The target is a transposase from Arachidicoccus, possibly just one domain of it: MYVELLLKEQEQKFQSQFKTLPNDRLVECFNKQVRCLSGNTIRRVYLSALKNEFLNRDFDCSIVLNKYGLRVQQKVRLENNRLVYAN

The starting binder is a 114-residue nanobody (VHH): QVQLQESGGGLVQAGGSLRLSCAASGSSLPIYLMGWYRQAPGKQREFVAISSTIRAVYAGSVKGRFTISRDNAKNTVYLQMNSLEPEDTAVYYCNVQTVLASYWGQGTQVTVSA

Backbone model:
């Protein structure tokens, strides 16, 4: 059994958890990742699942996306059905 | 912040056994991954074993001889090392991961004499 399979299992668990959250709680999960230490394996899997759920939601999340995934450098809020940077 | 306390290392003859422990304290977040890595003199740190809450994965060189286990109530991970060989001599490092950060222990020396 390889580490990749273990990580895919954990990603699916994160995504199932995110799917149950209302939009404000999901945005809160994103904001908790701003200013966190980076590079650890479980955090990458968590952020992948969070990105996937943002893309499944009925709001515009484009401000926090790039070709590599979520940009977690600045906190956001949901305003008029789209994410905007919060002060 | 998460603090790690490693114990259980030492000197043992080939064919012997040791049990390493690593207790994590101070975490306000779930610890999803707990694992062991090792570094022999002049070599890079290498993966030994890792455990999620439901599954363990091992390096090929230790599979069948080493067993990782967790006590989630104590946030403690163990490495039972059986049939030790001189090539297992290394500093063993505990690693734990939350969704915010990865934490490393200071290491515990394991020395296996012929």
């Amino acid at each position: 059994m390889y580490v990749e399979l273990l990580l895919k299992e954990q990603e699916q668990k994160f995504q199932s958890q995110f799917k149950t959250l209302p939009n404000d709680r999901l945005v809160e999960c994103f904001n908790k990742q701003v200013r966190c230490l980076s590079g650890n394996t479980i955090r990458r899997v968590y952020l992948s699942a969070l990105k996937n759920e943002f893309l499944n939601r009925d709001f515009d999340c484009s401000i926090v996306l790039n070709k590599y995934g979520l940009r977690v450098q600045q906190k956001v809020r949901l305003e008029n059905n789209r994410l905007v940077y919060a002060n | 912040q998460v603090q790690l306390q490693e114990s259980g290392g030492g000197l043992v003859q080939a064919g012997g056994s040791l049990r390493l422990s690593c207790a994590a304290s101070g975490s306000s977040l779930p610890i999803y991954l707990m694992g062991w890595y090792r570094q022999a003199p002049g070599k890079q740190r290498e993966f030994v074993a890792i455990s999620s809450t439901i599954r363990a994965v091992y390096a090929g060189s230790v599979k069948g001889r080493f067993t990782i286990s967790r006590d989630n109530a104590k946030n403690t991970v163990y490495l039972q090392m059986n049939s030790l060989e001189p090539e297992d001599t290394a500093v063993y490092y505990c690693n734990v991961q939350t969704v915010l950060a990865s934490y490393w222990g200071q290491g515990t020396q394991v020395t296996v004499s012929a």

The site has a helical stretch running from the target's Val3 to Phe14, and a neighbouring patch around Asn40, Thr41, Ile42 and Tyr46. The binder's CDR2 lies along the first, CDR3 covers the second, and CDR1 sits between them. Numbering is sequential along each chain and follows no antibody scheme. Every structure and binding outcome here is computed, not measured.

The first round pairs Ile50Met/Arg55Ile in the binder's CDR2. Ile50 only grazes the target's Val3 and Leu6, while Arg55 lies against Met1, Leu6 and Glu9 and forms a salt bridge with Glu9. With both substitutions, the binder is predicted to grip the target far worse. The model cannot place it reliably, so there are no new contacts to read. Losing the salt bridge may matter, but the two changes cannot be separated.

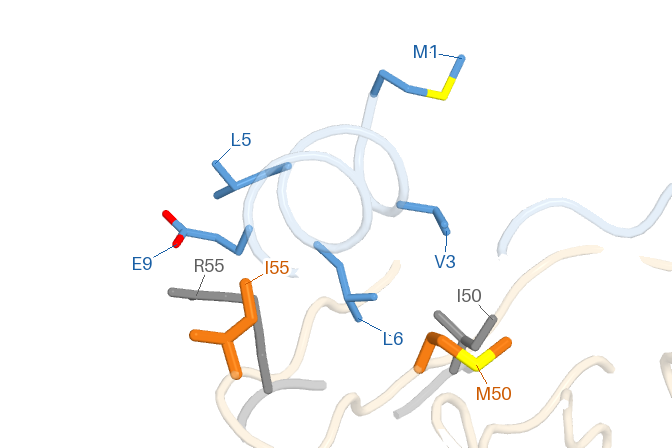
Ile50Met/Arg55Ile near the target's Met1, Val3, Leu6 and Glu9, with old side chains in gray, new ones in orange and target residues in blue. Throughout, dashed lines are the polar contacts of just the one model drawn; some don't hold up in repeat predictions, and the text doesn't count them.

Next is Gln97Leu in CDR3. The glutamine rests against the target's Asn40 and Ile42 and hydrogen bonds to the backbone of Thr41 and Ile42. In the predictions, leucine appears to compromise binding. Again no dependable pose emerges, plausibly because a hydrocarbon side chain cannot make those hydrogen bonds. The starting design remains the baseline.

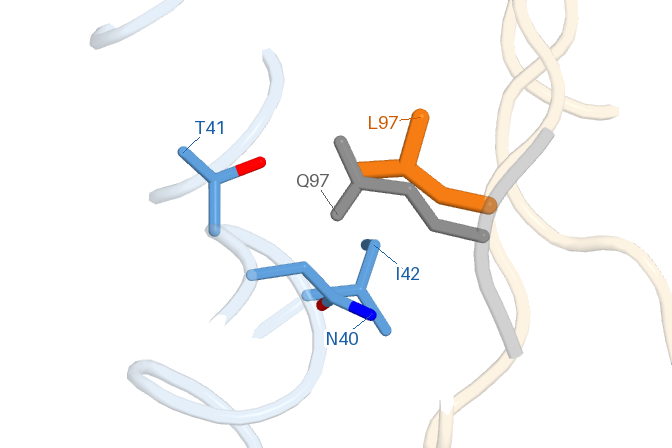
Gln97Leu beside the target's Asn40, Thr41 and Ile42.

Ile54Asp/Ser102Gly changes CDR2 and CDR3 together. Ile54 just brushes the target's Glu9 and Lys13, and Ser102 leans on Asn40. For this variant, computed binding probably improves, and it becomes the baseline. Asp54 forms a salt bridge with Lys13, the Gly102 backbone hydrogen bonds to Ser38, and Gln97 adds a hydrogen bond to Thr41. Arg55 loses Leu6 and Val57 loses Met1. Both the new charge pair and the more flexible backbone could help, so neither gets sole credit.

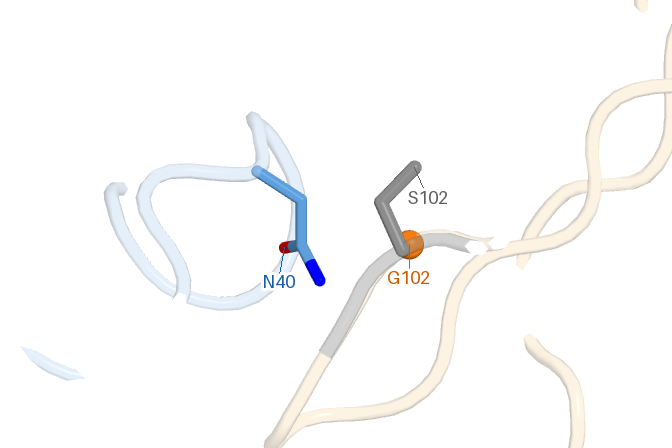
Ser102Gly next to the target's Asn40.

Gly102Lys replaces that glycine, whose backbone bonds to the target's Ser38. With it, the binder is expected to bind less tightly. The lysine settles against Asn40 and the Ser38 bond is gone. The new packing may not repay that loss, or a positive charge may be unwelcome here.

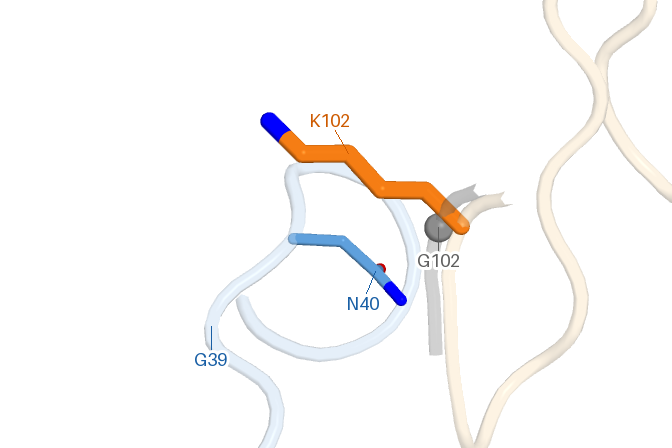
Gly102Lys near the target's Gly39 and Asn40.

Gln97Glu alters the side chain that hydrogen bonds to the target's Thr41 and to the backbone of Thr41 and Ile42. The modelled binder grips the target better, and this substitution is carried forward. Glu97 keeps the backbone bonds, adds a hydrogen bond to Asn40 and nestles against all three residues, while Arg55 regains Leu6. Thr41 and Ile42 lie at the start of a helix, where exposed backbone NH groups typically welcome a negative charge. That likely explains why a carboxylate outdoes an amide of nearly the same shape.

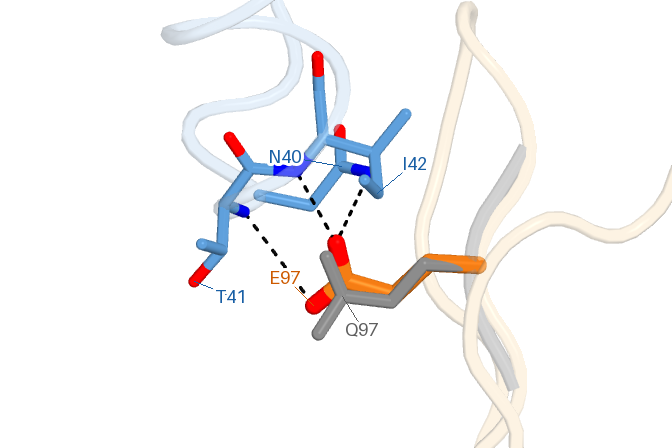
Gln97Glu with the target's Asn40, Thr41 and Ile42.

Val99Tyr enlarges a CDR3 residue that sits against the target's Phe14 and Tyr46 and now also bonds to Gln33 through its backbone. By the calculations, it appears to weaken binding. Tyr99 holds on to Tyr46 alone, suggesting that the ring is too large to sit where valine does.

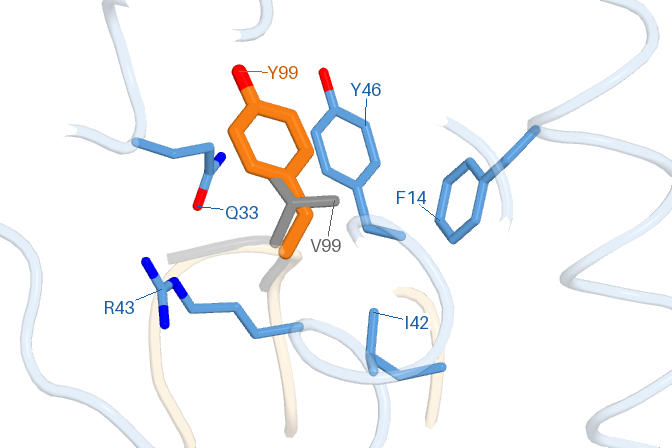
Val99Tyr among the target's Phe14, Gln33, Ile42, Arg43 and Tyr46.

The next round combines Tyr32Phe/Gly102Lys. Tyr32, in CDR1, lies on the target's Phe14 and Ile42, and Gly102 in this baseline only skims Ser38 and Asn40. For the pair, predicted binding deteriorates sharply. Phe32 keeps the tyrosine's partners and Lys102 meets Asn40, but Glu97 stops packing on Asn40 and Val99 loses its bond to Gln33. Lys102 was already unfavorable alone, so the drop cannot simply be blamed on the missing hydroxyl.

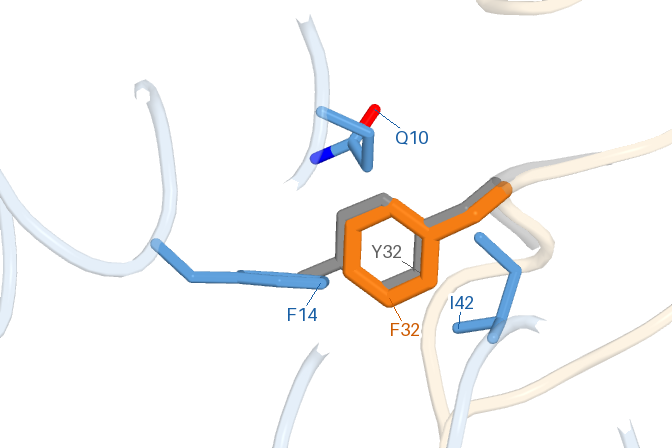
Tyr32Phe beside the target's Gln10, Phe14 and Ile42.

Gly102Gln puts a neutral polar side chain at that same lightly touching position. The binder is expected to bind about as tightly, and the baseline keeps glycine. Gln102 rests on Asn40 much as lysine did. There is evidently room for a side chain, which hints that lysine's trouble is its charge more than its size.

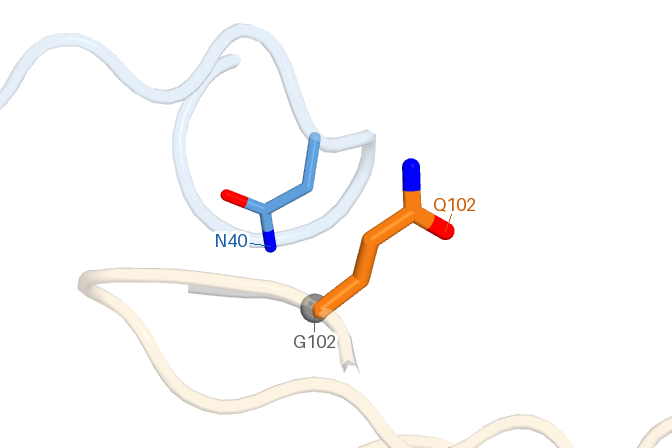
Gly102Gln next to the target's Asn40.

Glu97Tyr swaps out the carboxylate bonded to the target's Asn40 and the Thr41 and Ile42 backbone. The predicted grip is far worse. Tyr97 touches only Ile42 and makes none of those hydrogen bonds. Ser52 also loses Leu6, and Val99 loses Phe14 and Gln33, so the bulky ring seems to unsettle the wider interface.

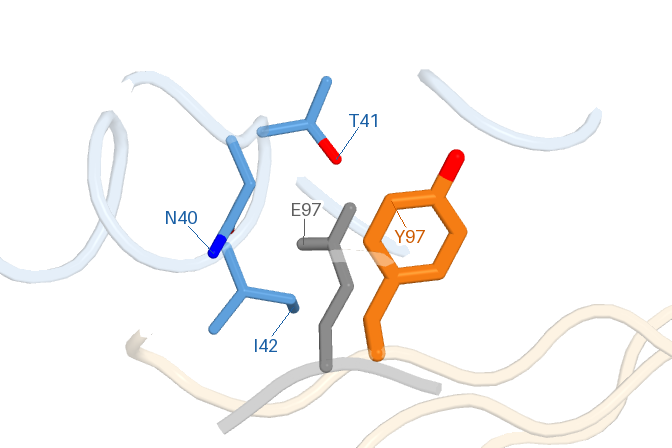
Glu97Tyr at the target's Asn40, Thr41 and Ile42.

Val99Phe returns to the valine that contacts the target's Phe14, Tyr46 and Gln33. In the model, it appears to compromise binding. Phe99 spreads over Gln33, Arg43 and Tyr46 and bonds to Asn40 through its backbone, and Leu33, Ile50 and Leu100 of the binder all gain contacts. However, position 99 leaves Phe14, Glu97 lets go of Asn40, and Val57 loses Val3. The new contacts apparently do not make up for those they displace.

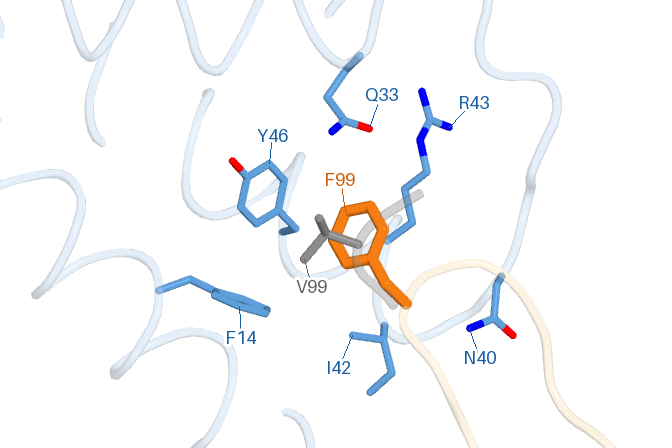
Val99Phe among the target's Phe14, Gln33, Asn40, Ile42, Arg43 and Tyr46.

Leu33Tyr changes a CDR1 residue that packs against the target's Ile42. For this variant, computed binding probably deteriorates a great deal. Tyr33 keeps Ile42 and reaches across to Leu6 and Leu7, touching both and hydrogen bonding to their backbone. Meanwhile Ser52 loses Leu6 and Val57 loses Val3, so the longer side chain may be wedging CDR2 away from that helix.

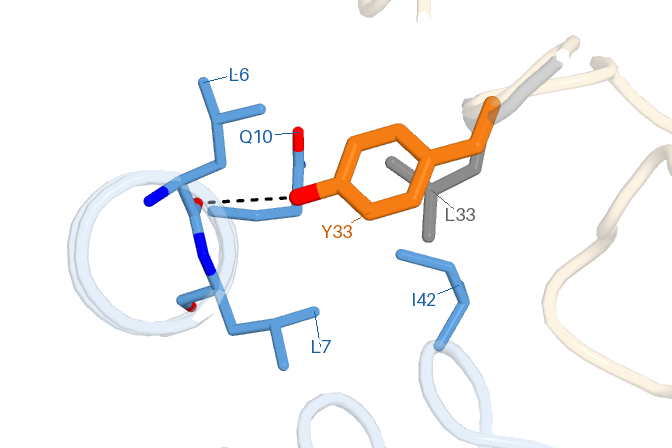
Leu33Tyr near the target's Leu6, Leu7, Gln10 and Ile42.

Tyr32Val shrinks the CDR1 residue lying on the target's Phe14 and Ile42. With it, the binder is expected to bind more tightly, and this becomes the baseline. Val32 keeps both partners and adds Gln10, while Ile50 now packs properly against Val3 and Leu6. A compact hydrophobic side chain probably lets the two surfaces settle closer than a ring allows.

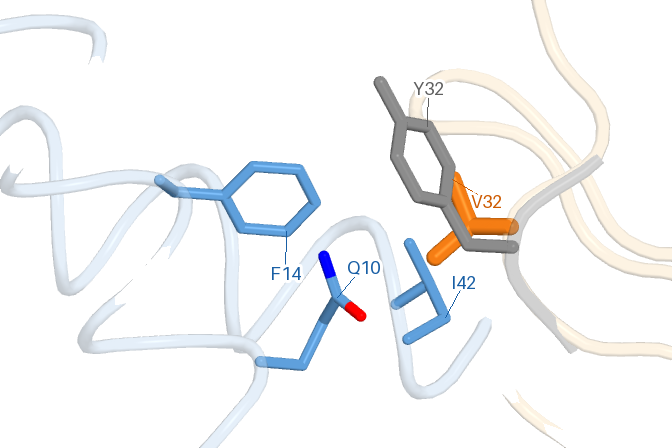
Tyr32Val beside the target's Gln10, Phe14 and Ile42.

Glu97Ser puts a short polar residue in place of the glutamate bonded to the target's Asn40, Thr41 and Ile42. The modelled binder grips the target far worse. Ser97 retains only a contact with Ile42, and Ile50 slips off Val3 and Leu6. Polarity alone seems insufficient, since serine likely lacks the reach to meet the target's backbone.

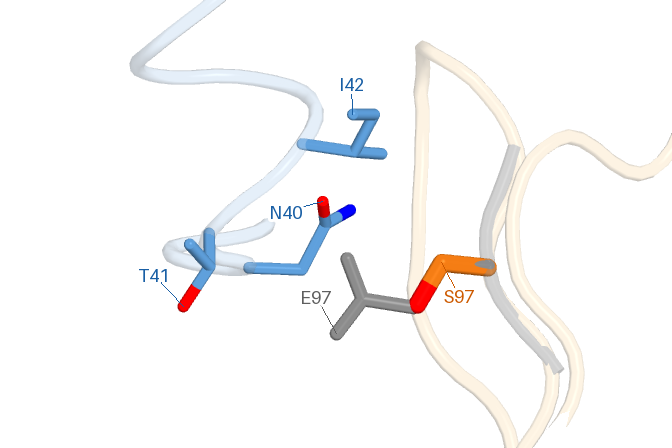
Glu97Ser with the target's Asn40, Thr41 and Ile42.

Ala101Asn alters a CDR3 residue that bonds to the target's Asn40 through its backbone. In the predictions it appears to be neutral, and alanine stays. Asn101 preserves that bond and adds one to Ser38. The extra bond may do little more than replace one with water.

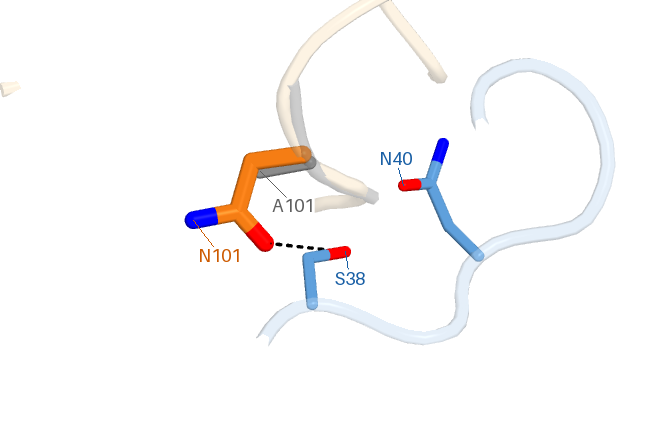
Ala101Asn near the target's Ser38 and Asn40.

Ala59Tyr/Glu97Tyr pairs a CDR2 position that has no steady contact with the glutamate bonded to the target's Asn40, Thr41 and Ile42. Predicted binding deteriorates severely. Tyr59 finds no lasting partner either, and Tyr97 lies on Asn40 and Ile42 without hydrogen bonding. Leu33 gains Leu6, but Ile50 and Arg55 lose it, and Ile50 also loses Val3. Glu97Tyr alone was very costly, so it could well account for this result.

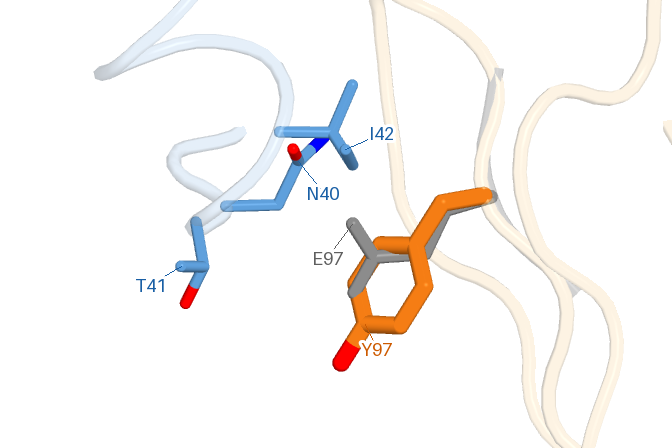
Glu97Tyr against the target's Asn40, Thr41 and Ile42.

Val99Phe comes up again, now on the Val32 baseline, where Val99 still touches the target's Phe14 and Tyr46 and bonds to Gln33. The binder is expected to bind much less tightly. Phe99 keeps only Tyr46, although Leu33 picks up Leu6. Each aromatic variant here has given up Phe14, which points to a space better suited to valine.

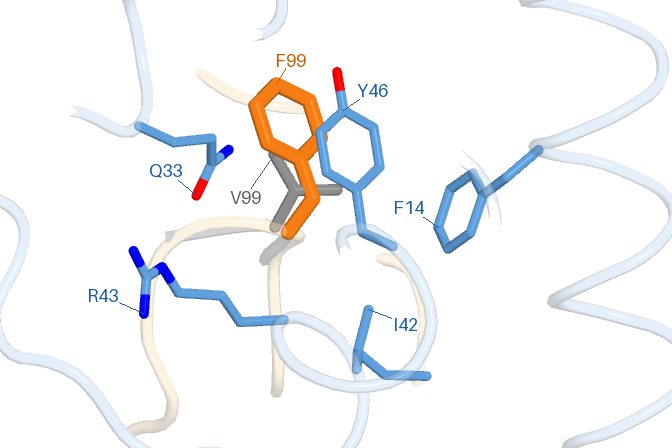
Val99Phe by the target's Phe14, Gln33, Ile42, Arg43 and Tyr46.

Arg55His replaces the CDR2 arginine that lies along the target's Leu6 and Glu9 and forms a salt bridge with Glu9. The computed grip is about the same, so arginine stays. His55 hydrogen bonds to Glu9 and touches Met1, suggesting that a hydrogen bond can stand in for the salt bridge.

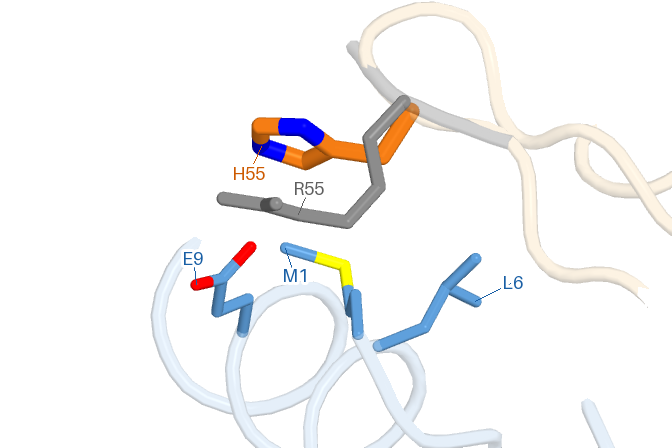
Arg55His near the target's Met1, Leu6 and Glu9.

Arg55Lys puts a different positive side chain at that same Leu6 and Glu9 contact. In the model it appears to be neutral, and the baseline is unchanged. Lys55 keeps the salt bridge but not the packing. Ile50 loses Leu6 and Thr53 loses a hydrogen bond to Lys13, and the contacts do not explain why these losses cost so little.

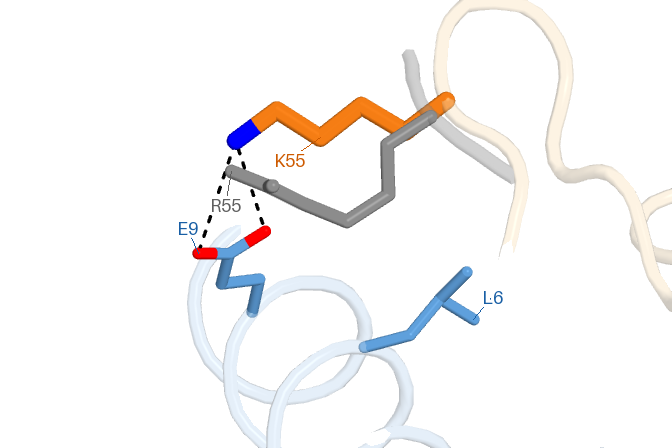
Arg55Lys beside the target's Leu6 and Glu9.

The best design carries Tyr32Val/Ile54Asp/Gln97Glu/Ser102Gly. It has a confidently modelled interface and is predicted to bind far better than the starting nanobody: QVQLQESGGGLVQAGGSLRLSCAASGSSLPIVLMGWYRQAPGKQREFVAISSTDRAVYAGSVKGRFTISRDNAKNTVYLQMNSLEPEDTAVYYCNVETVLAGYWGQGTQVTVSA

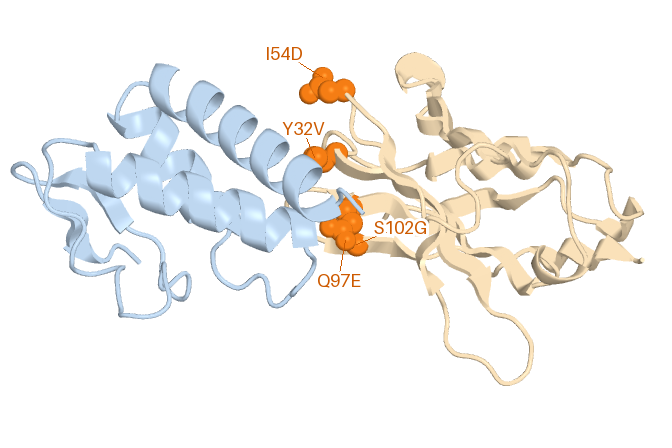
The final complex, with the target in pale blue, the binder in pale orange and the side chains that differ from the start as orange spheres.

For this target, the predictions most clearly favor glutamate at binder position 97, where it can hydrogen bond to Asn40 and the backbone of Thr41 and Ile42. Glutamine serves less well, and leucine, serine and tyrosine fare worse than the residue they replace. Around it, the binder's backbone at 98 to 101 bonds to the target's Gln33, Ser38 and Asn40.

Against the target's Phe14, Ile42 and Tyr46, the predictions favor modest aliphatic side chains: Val32, Leu33 and Val99. Along the first helix, the binder's Phe47, Ile50, Ser52 and Val57 cover Val3 and Leu6. Position 55 accepts arginine, lysine or histidine as a polar partner for Glu9. Asp54 pairs with Lys13, though its benefit is only seen together with Gly102.

Positions 101 and 102 are more forgiving, tolerating asparagine and glutamine respectively. The predictions argue against lysine at 102 and against aromatic rings at 33, 97 and 99, even where a ring makes new contacts of its own.